# An antibody Fv against an HI1506-related protein

A histidine on one strand of the target, an HI1506-related protein from Pseudomonadota, meets both chains of the starting antibody: a heavy-chain phenylalanine rests against it, and a light-chain asparagine hydrogen-bonds to it. The structures here are models, and every effect on binding is a prediction drawn from them.

Target sequence: MPQFIRITAKPREGFRRAGMHHPATAVDHPIDTLSDEDIAALKGEPRLIVETVEIDTPAPAKKVPAKKVAQTK

Starting Fv: VH: EVQLLESGGGLVQPGGSLRLSCAASGFTLSRQLISWVRQAPGKGLEWVSAIIGRGSYAYYADSVKGRFTISRDNSKNTLYLQMNSLRAEDTAVYYCARFTLFGSDGRTLWGRGTLVTVSS VL: QSVLTQPPSVSAAPGQKVTISCSGSSSNIGYLGISWYQQLPGTAPKLLIYDNDQRPSGIPDRFSGSKSGTSATLGITGLQTGDEADYYCGTLVSGNISRVFGGGTKLTVL

The predicted pose of the binder on its target:
Amino acid sequence: MPQFIRITAKPREGFRRAGMHHPATAVDHPIDTLSDEDIAALKGEPRLIVETVEIDTPAPAKKVPAKKVAQTK
Amino acid sequence: EVQLLESGGGLVQPGGSLRLSCAASGFTLSRQLISWVRQAPGKGLEWVSAIIGRGSYAYYADSVKGRFTISRDNSKNTLYLQMNSLRAEDTAVYYCARFTLFGSDGRTLWGRGTLVTVSS
Amino acid sequence: QSVLTQPPSVSAAPGQKVTISCSGSSSNIGYLGISWYQQLPGTAPKLLIYDNDQRPSGIPDRFSGSKSGTSATLGITGLQTGDEADYYCGTLVSGNISRVFGGGTKLTVL
Repeated sequence: MPQFIRITAKPREGFRRAGMHHPATAVDHPIDTLSDEDIAALKGEPRLIVETVEIDTPAPAKKVPAKKVAQTK
Repeated sequence: EVQLLESGGGLVQPGGSLRLSCAASGFTLSRQLISWVRQAPGKGLEWVSAIIGRGSYAYYADSVKGRFTISRDNSKNTLYLQMNSLRAEDTAVYYCARFTLFGSDGRTLWGRGTLVTVSS
Repeated sequence: QSVLTQPPSVSAAPGQKVTISCSGSSSNIGYLGISWYQQLPGTAPKLLIYDNDQRPSGIPDRFSGSKSGTSATLGITGLQTGDEADYYCGTLVSGNISRVFGGGTKLTVL
């Protein structure tokens, strides 16, 4: 199974790190697209949730459903 | 100098086969997301295929699934596209491209393209 | 099924400004950043803008990008005859492996 890095920004507006803006929804990136320095920077960033996953076909990121977002505000 | 160079294009009849090559120089293909993108004459850009996981995992546009096979030979630092059951609509310039998602953006790279013409 | 829609052509005189639009959906432009590519006649595409509004080194600041919702815009000010080219927007789909591109916009400088 290919490796992906799953990144979710904690701030609702997202967070820019490692040369890219990360949304507040989980997004899978092929680990092949990152240098070791980028991986370390992402994993060490307190404003990002970062995990390594093994999946055949990544799902596209999904926005938090509007009904659920309205309930949390 | 960092380069991608495509080769193997030519004229082929419908139903025929052709193998394209993309030789990388100045960097190693391993740990890179390299893709094939094509452009039909007078038309726009269309993503075709990509390979990850040291050449073990391949992804295809629906229009080419089952007919095209992407592969990579790391010892030759070369990406391939095997095209079978070719159709007239496959006529295009085929580019290989390295797309950079993270880090410095100056590393996005396109080859020169190689022309494939599918015609009777 | 992500389709990015661009006008087929735009034109303006040297020194003027143009904008080129790119309309998509929440599964592409609304999901991740958009890139813009310039293709001069007879050449391969070249990256102009990435991540909505970022310029690579060597791209002059008269090229600019923006995004609002599911729509993006490339702006070119101080038009030069050398800007005459095809311009494509592009973005990632299917978990950042595949790409989708707009149909392209031919810029004529007259």

Numbering is sequential along each chain. Antibody residues carry HC (heavy chain) or LC (light chain), and unlabeled residues, such as that histidine, H29, are the target's. Each design is built on and compared with the template, the best sequence so far.

## The polar contacts

The first design combines HC G53D, LC D51S and LC G95V. HC G53 bonds to D32 through its backbone, LC D51 pairs with R16 and bonds to the H21 backbone, and LC G95 skims the region around P30. Predicted stability of the complex is essentially unchanged, so the template stays. In a shifted pose, LC S51 trades its old partners for the G19 backbone. New heavy-chain backbone bonds to D32 and Q3 may offset the lost salt bridge.

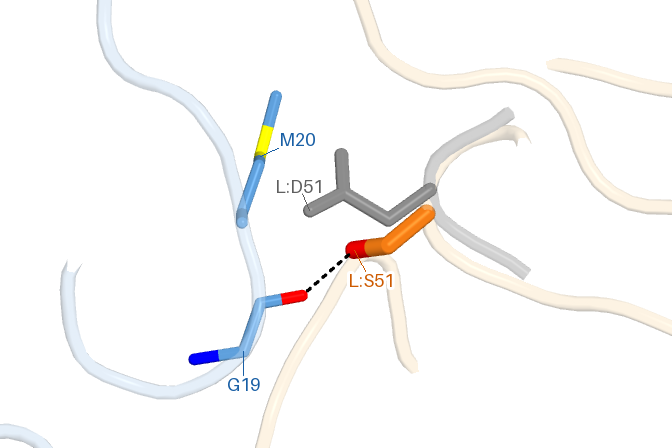
LC D51S near G19 and M20, with the old side chain gray, the new one orange and target residues blue. These views use one predicted model apiece and draw its polar contacts as dashes; the text follows the consensus of the predictions, so the two can differ.

Next come HC Y59G, HC G103R and LC N96D. HC Y59 grazes P2, HC G103 makes a backbone bond with A18, and LC N96 bonds to H29 and the D28 backbone. Predicted affinity falls. No reliable pose emerges, though arginine could crowd the approach to A18 and aspartate lacks asparagine's side-chain donor.

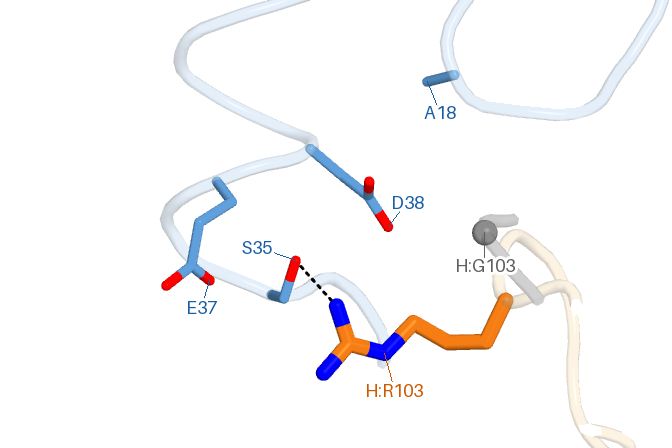
HC G103R with A18, S35, E37 and D38.

## The surfaces around V27 and P30

HC I52H, LC Y31M and LC L32M replace residues lying against P2, against V27 and A61, and against M20 and V27, respectively. This binder is expected to grip less well. Its placement is uncertain, but histidine may be too polar beside P2.

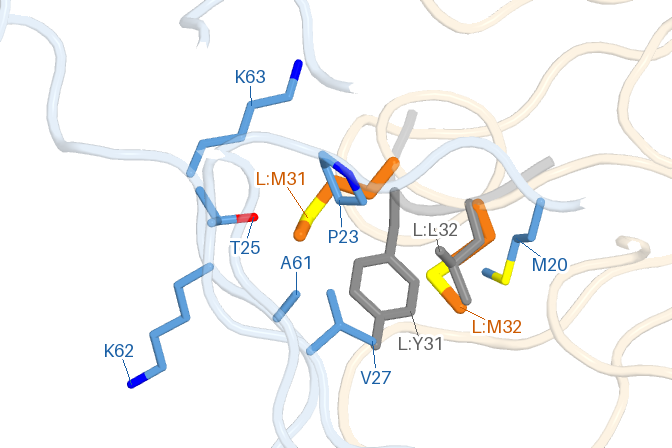
LC Y31M and LC L32M laid onto the template's pose, near M20, V27 and A61.

HC R31S, HC R107H and LC Y31L alter the salt-bridge partner of D36, an arginine without steady contact, and the ring on V27. The modeled complex is destabilized, and its geometry is unresolved. Serine cannot pair ionically with D36, which is one plausible cost.

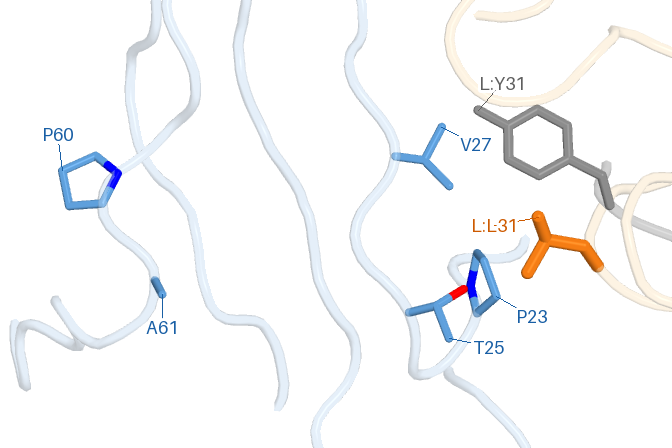
LC Y31L with P23, T25, V27 and A61.

In the design with HC G53Y, HC L101M and LC I97T, the old residues bond to D32, brush G19, M20 and T33, and cover F4 and P30, respectively. Computed affinity drops. Without a dependable pose, I can only suggest that threonine covers that nonpolar patch less well.

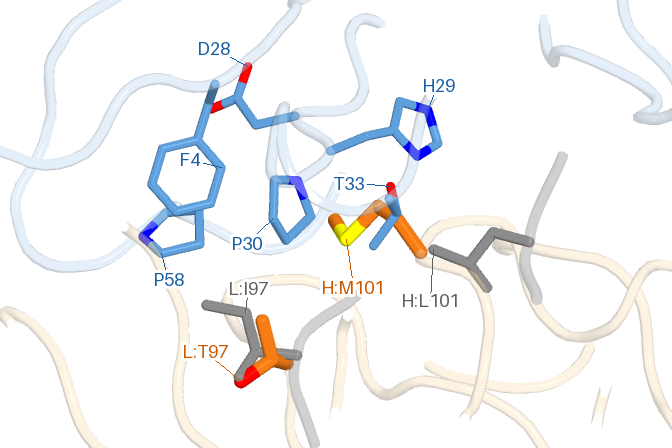
HC L101M and LC I97T laid onto the template's pose, near F4, P30 and T33.

HC G103A, LC Y31H and LC I97N revisit the contacts with A18, V27 and the F4 patch. The predicted grip is weaker, again with no settled pose. A polar amide beside F4 is a suspect, but the replacements cannot be separated.

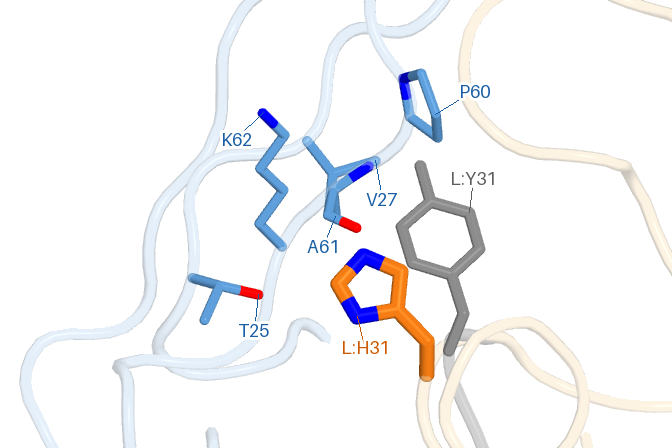
LC Y31H laid onto the template's pose, near T25, V27 and A61.

## The strands at M20 and H29

Now take HC L101P, LC L32Y and LC N96G. HC L101 only brushes the target, LC L32 lies on M20 and V27, and LC N96 bonds to D28 and H29. The complex is predicted to be far more stable, and this becomes the template.

The pose shifts. HC P101 sits against M20 and T33, and HC T100 gains a bond to the T33 backbone. LC Y32 spans V27 and H29 and takes over the D28 backbone bond, while LC G96 makes only glancing contact. Proline may stiffen CDR-H3, and tyrosine offers both a broad ring and a hydroxyl, but no replacement earns the credit alone.

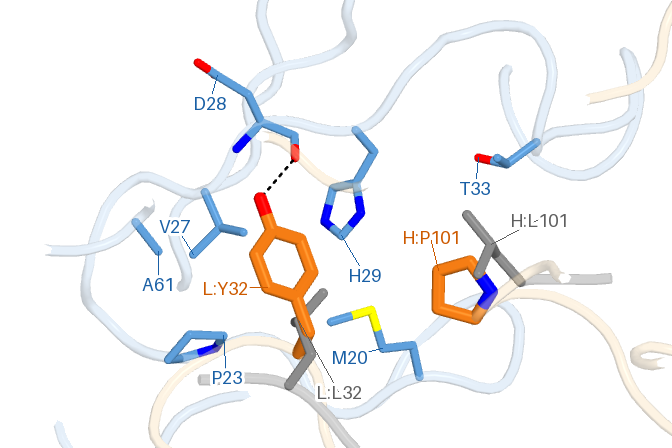
LC L32Y and HC L101P with M20, V27, D28, H29 and T33.

HC S104P and LC N52S, both at positions without steady contact, accompany LC Y31S, whose ring now touches T25, V27, A61 and K62. Predicted affinity roughly matches the template, which is retained. LC S31 hardly reaches the target, while HC R107 swaps a G19 backbone bond for a salt bridge with D38. The ring appears dispensable here.

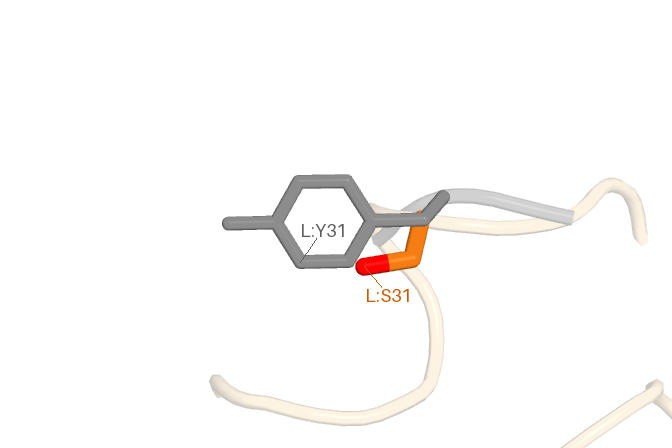
LC Y31S, with the old binder laid onto the new pose and no target residue close enough to draw.

The following design carries HC F102Y, LC S27D and LC D51N. HC F102 nestles among I7, M20, H22, H29, T33, L34 and L42, LC S27 has no steady partner, and LC D51 pairs with R16. The modeled grip is much worse, with no trustworthy pose. Burying a hydroxyl in that largely nonpolar pocket could be costly, as could neutralizing the partner of R16.

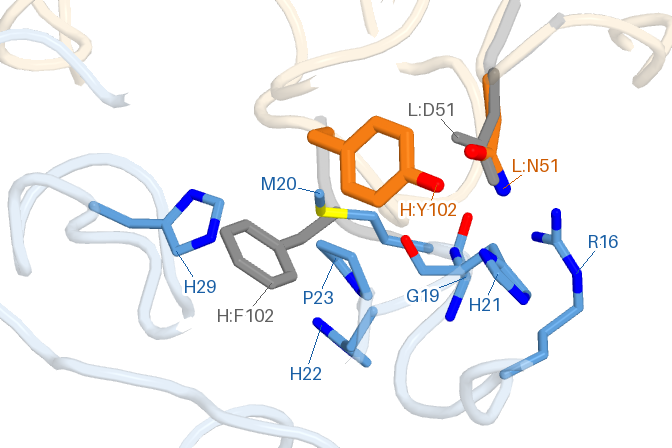
HC F102Y and LC D51N laid onto the template's pose, near R16, M20, H22 and H29.

## The edge at D28 and P30

HC Y59K, LC G95L and LC G96M replace light contacts: the tyrosine with P2, and both glycines with D28 and P30. The complex is predicted to be strongly destabilized and cannot be placed reliably. CDR-L3 may lack the room or flexibility for two bulky side chains.

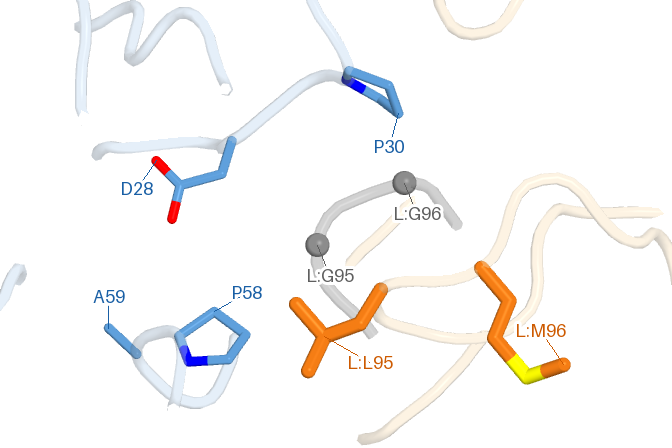
LC G95L and LC G96M with D28, P30, P58 and A59.

HC G53N, at the D32 backbone contact, joins LC G95L and LC G96S at the same glycines. Computed affinity decreases. Yet in the shifted pose HC N53 reaches P2, LC L95 meets F4, D28 and I55, and LC S96 bonds to D28 and H29. HC T100 loses its packing against T33 and HC R107 its G19 bond, so the added contacts may come at the expense of CDR-H3 seating.

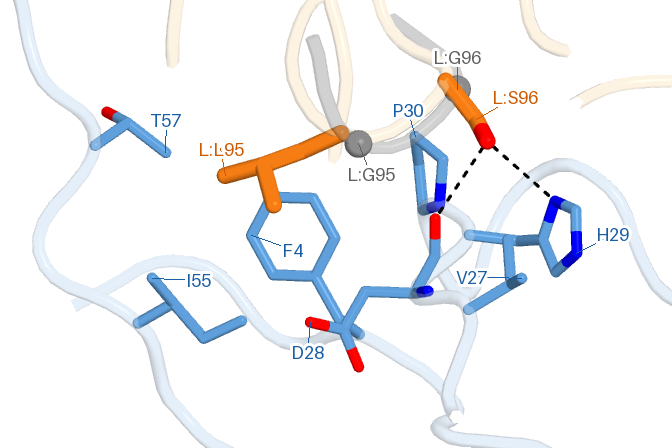
LC G95L and LC G96S near F4, D28, H29 and I55, with the old binder laid onto the new pose.

## The rim and the loops behind it

HC S104P and LC Y31S return, now with LC R99Y. Of the old residues, only LC Y31 has steady contacts, around V27 and A61. This binder is predicted to grip better and becomes the template. LC S31 rests on V27, while HC P104 and LC Y99 make no steady contact. The earlier, neutral version carried LC N52S instead of LC R99Y, pointing to those positions, but the contacts do not explain the gain.

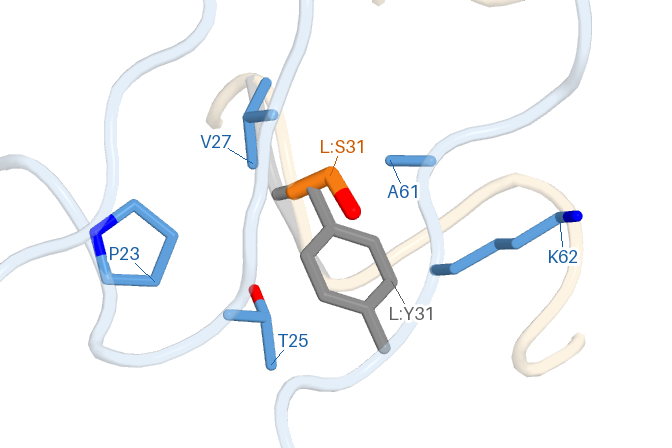
LC Y31S with P23, T25, V27, A61 and K62.

HC Q32S, HC L33F and LC Y32W change a slight contact with D32, the packing against T33, and the tyrosine across V27 and H29. Modeled stability falls sharply. Both new rings keep the old packing partners, but the pose moves. LC W32 bonds to H29 instead of the D28 backbone, and LC I97 leaves F4. The extra bulk may displace the binder.

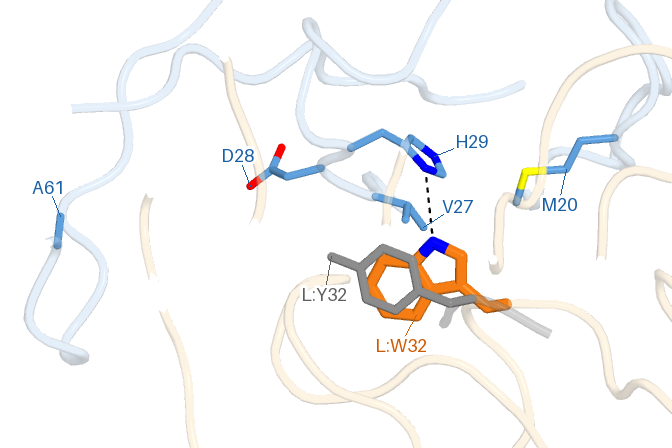
LC Y32W with M20, V27, D28, H29 and A61.

## Around P58 and R16

Next are HC Y59R, HC R107L and LC I97L. HC Y59 now lies on P58, HC R107 has no steady contact, and LC I97 touches F4 and P58. Predicted affinity is far lower. No convincing pose emerges, though both replacements beside P58 could spoil a close nonpolar fit.

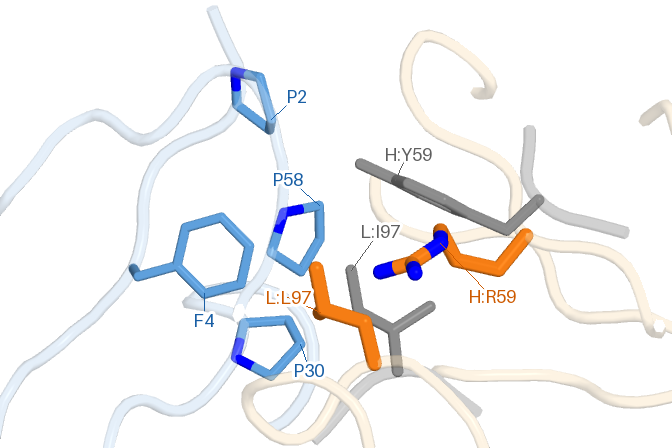
LC I97L and HC Y59R laid onto the template's pose, near P2, F4, P30 and P58.

With HC D105E, LC L92P and LC S94G, only the old serine meets the target, grazing P58 and A59. The expected grip is about the same, and the template stands. None of the new residues makes steady contact. As the pose shifts, heavy-chain gains at D32 may balance the separation of LC I97 from P58.

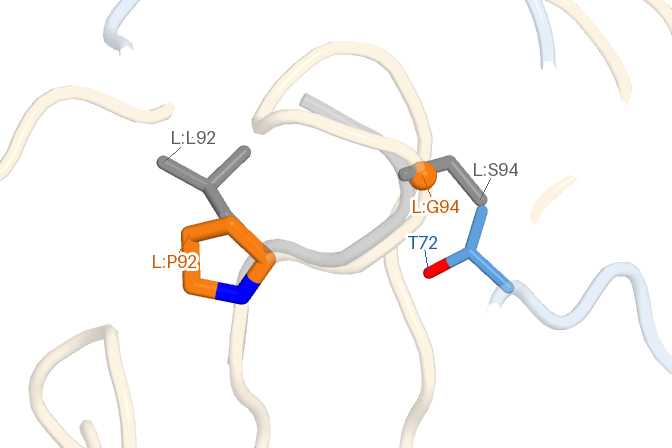
LC S94G and LC L92P with T72, the old binder laid onto the new pose.

HC P101A, LC D51H and LC S94I replace the proline on M20, the aspartate bonded to R16 and H21, and the serine near P58. The complex is predicted to be greatly destabilized. In the altered pose, HC A101 meets T33 and L34, LC H51 lies on M20 without its old polar bonds, and LC I94 skims P58. CDR-H3 also loses its bonds to the T33 and A18 backbones. Since LC D51S was tolerated in an earlier combination, that loosening may matter beyond the lost salt bridge.

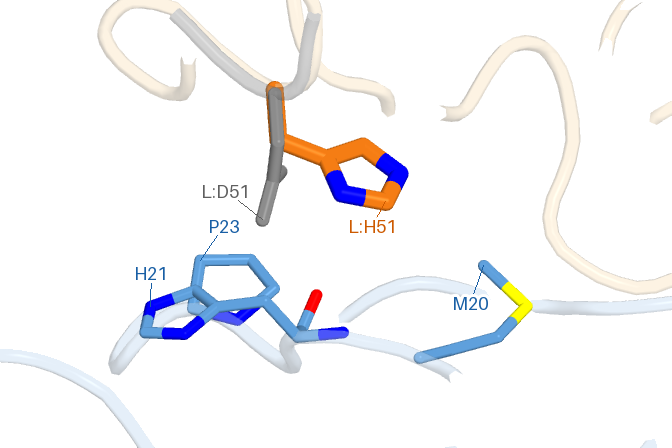
LC D51H near M20, H21 and P23, with the old binder laid onto the new pose.

## What the target wants

The best design carries HC L101P and HC S104P with LC Y31S, LC L32Y, LC N96G and LC R99Y. It is predicted to bind far better than the start, with moderate confidence in the modeled interface.

Final Fv: VH: EVQLLESGGGLVQPGGSLRLSCAASGFTLSRQLISWVRQAPGKGLEWVSAIIGRGSYAYYADSVKGRFTISRDNSKNTLYLQMNSLRAEDTAVYYCARFTPFGPDGRTLWGRGTLVTVSS VL: QSVLTQPPSVSAAPGQKVTISCSGSSSNIGSYGISWYQQLPGTAPKLLIYDNDQRPSGIPDRFSGSKSGTSATLGITGLQTGDEADYYCGTLVSGGISYVFGGGTKLTVL

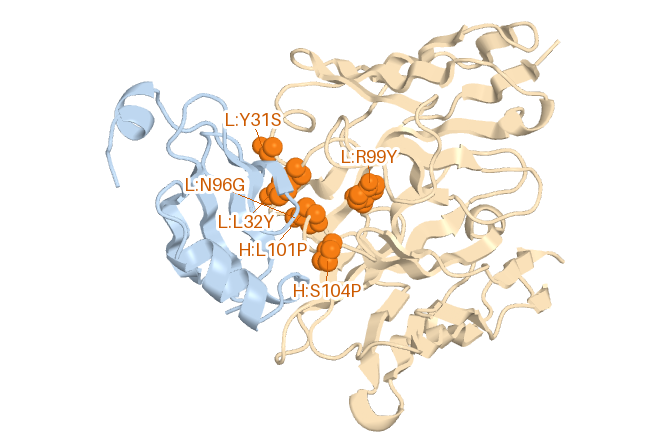
The whole final complex, with the target pale blue, the binder pale orange and side chains that differ from the start as orange spheres.

The predictions favor a CDR-H3 that puts phenylalanine at HC 102 among I7, M20, H22, H29, L34 and L42, with proline at HC 101 on M20 and with HC T100 and HC G103 bonding to the target backbone. Tyrosine at LC 32 suits V27, D28 and H29, while LC 31 can be small. Around this core, the best model keeps nonpolar contacts from HC I52, HC Y57, HC Y59 and LC I97 across P2, F4, P30 and P58, and salt bridges from HC R31 to D36 and from LC D51 to R16.

Because replacements come in groups, the warnings are tentative. The models disfavor combinations that add a hydroxyl at HC 102, enlarge HC 33 and LC 32, put leucine at LC 95 with a side chain at LC 96, or replace HC Y59, HC G103 or LC I97. Added contacts do not appear worthwhile when they unseat CDR-H3.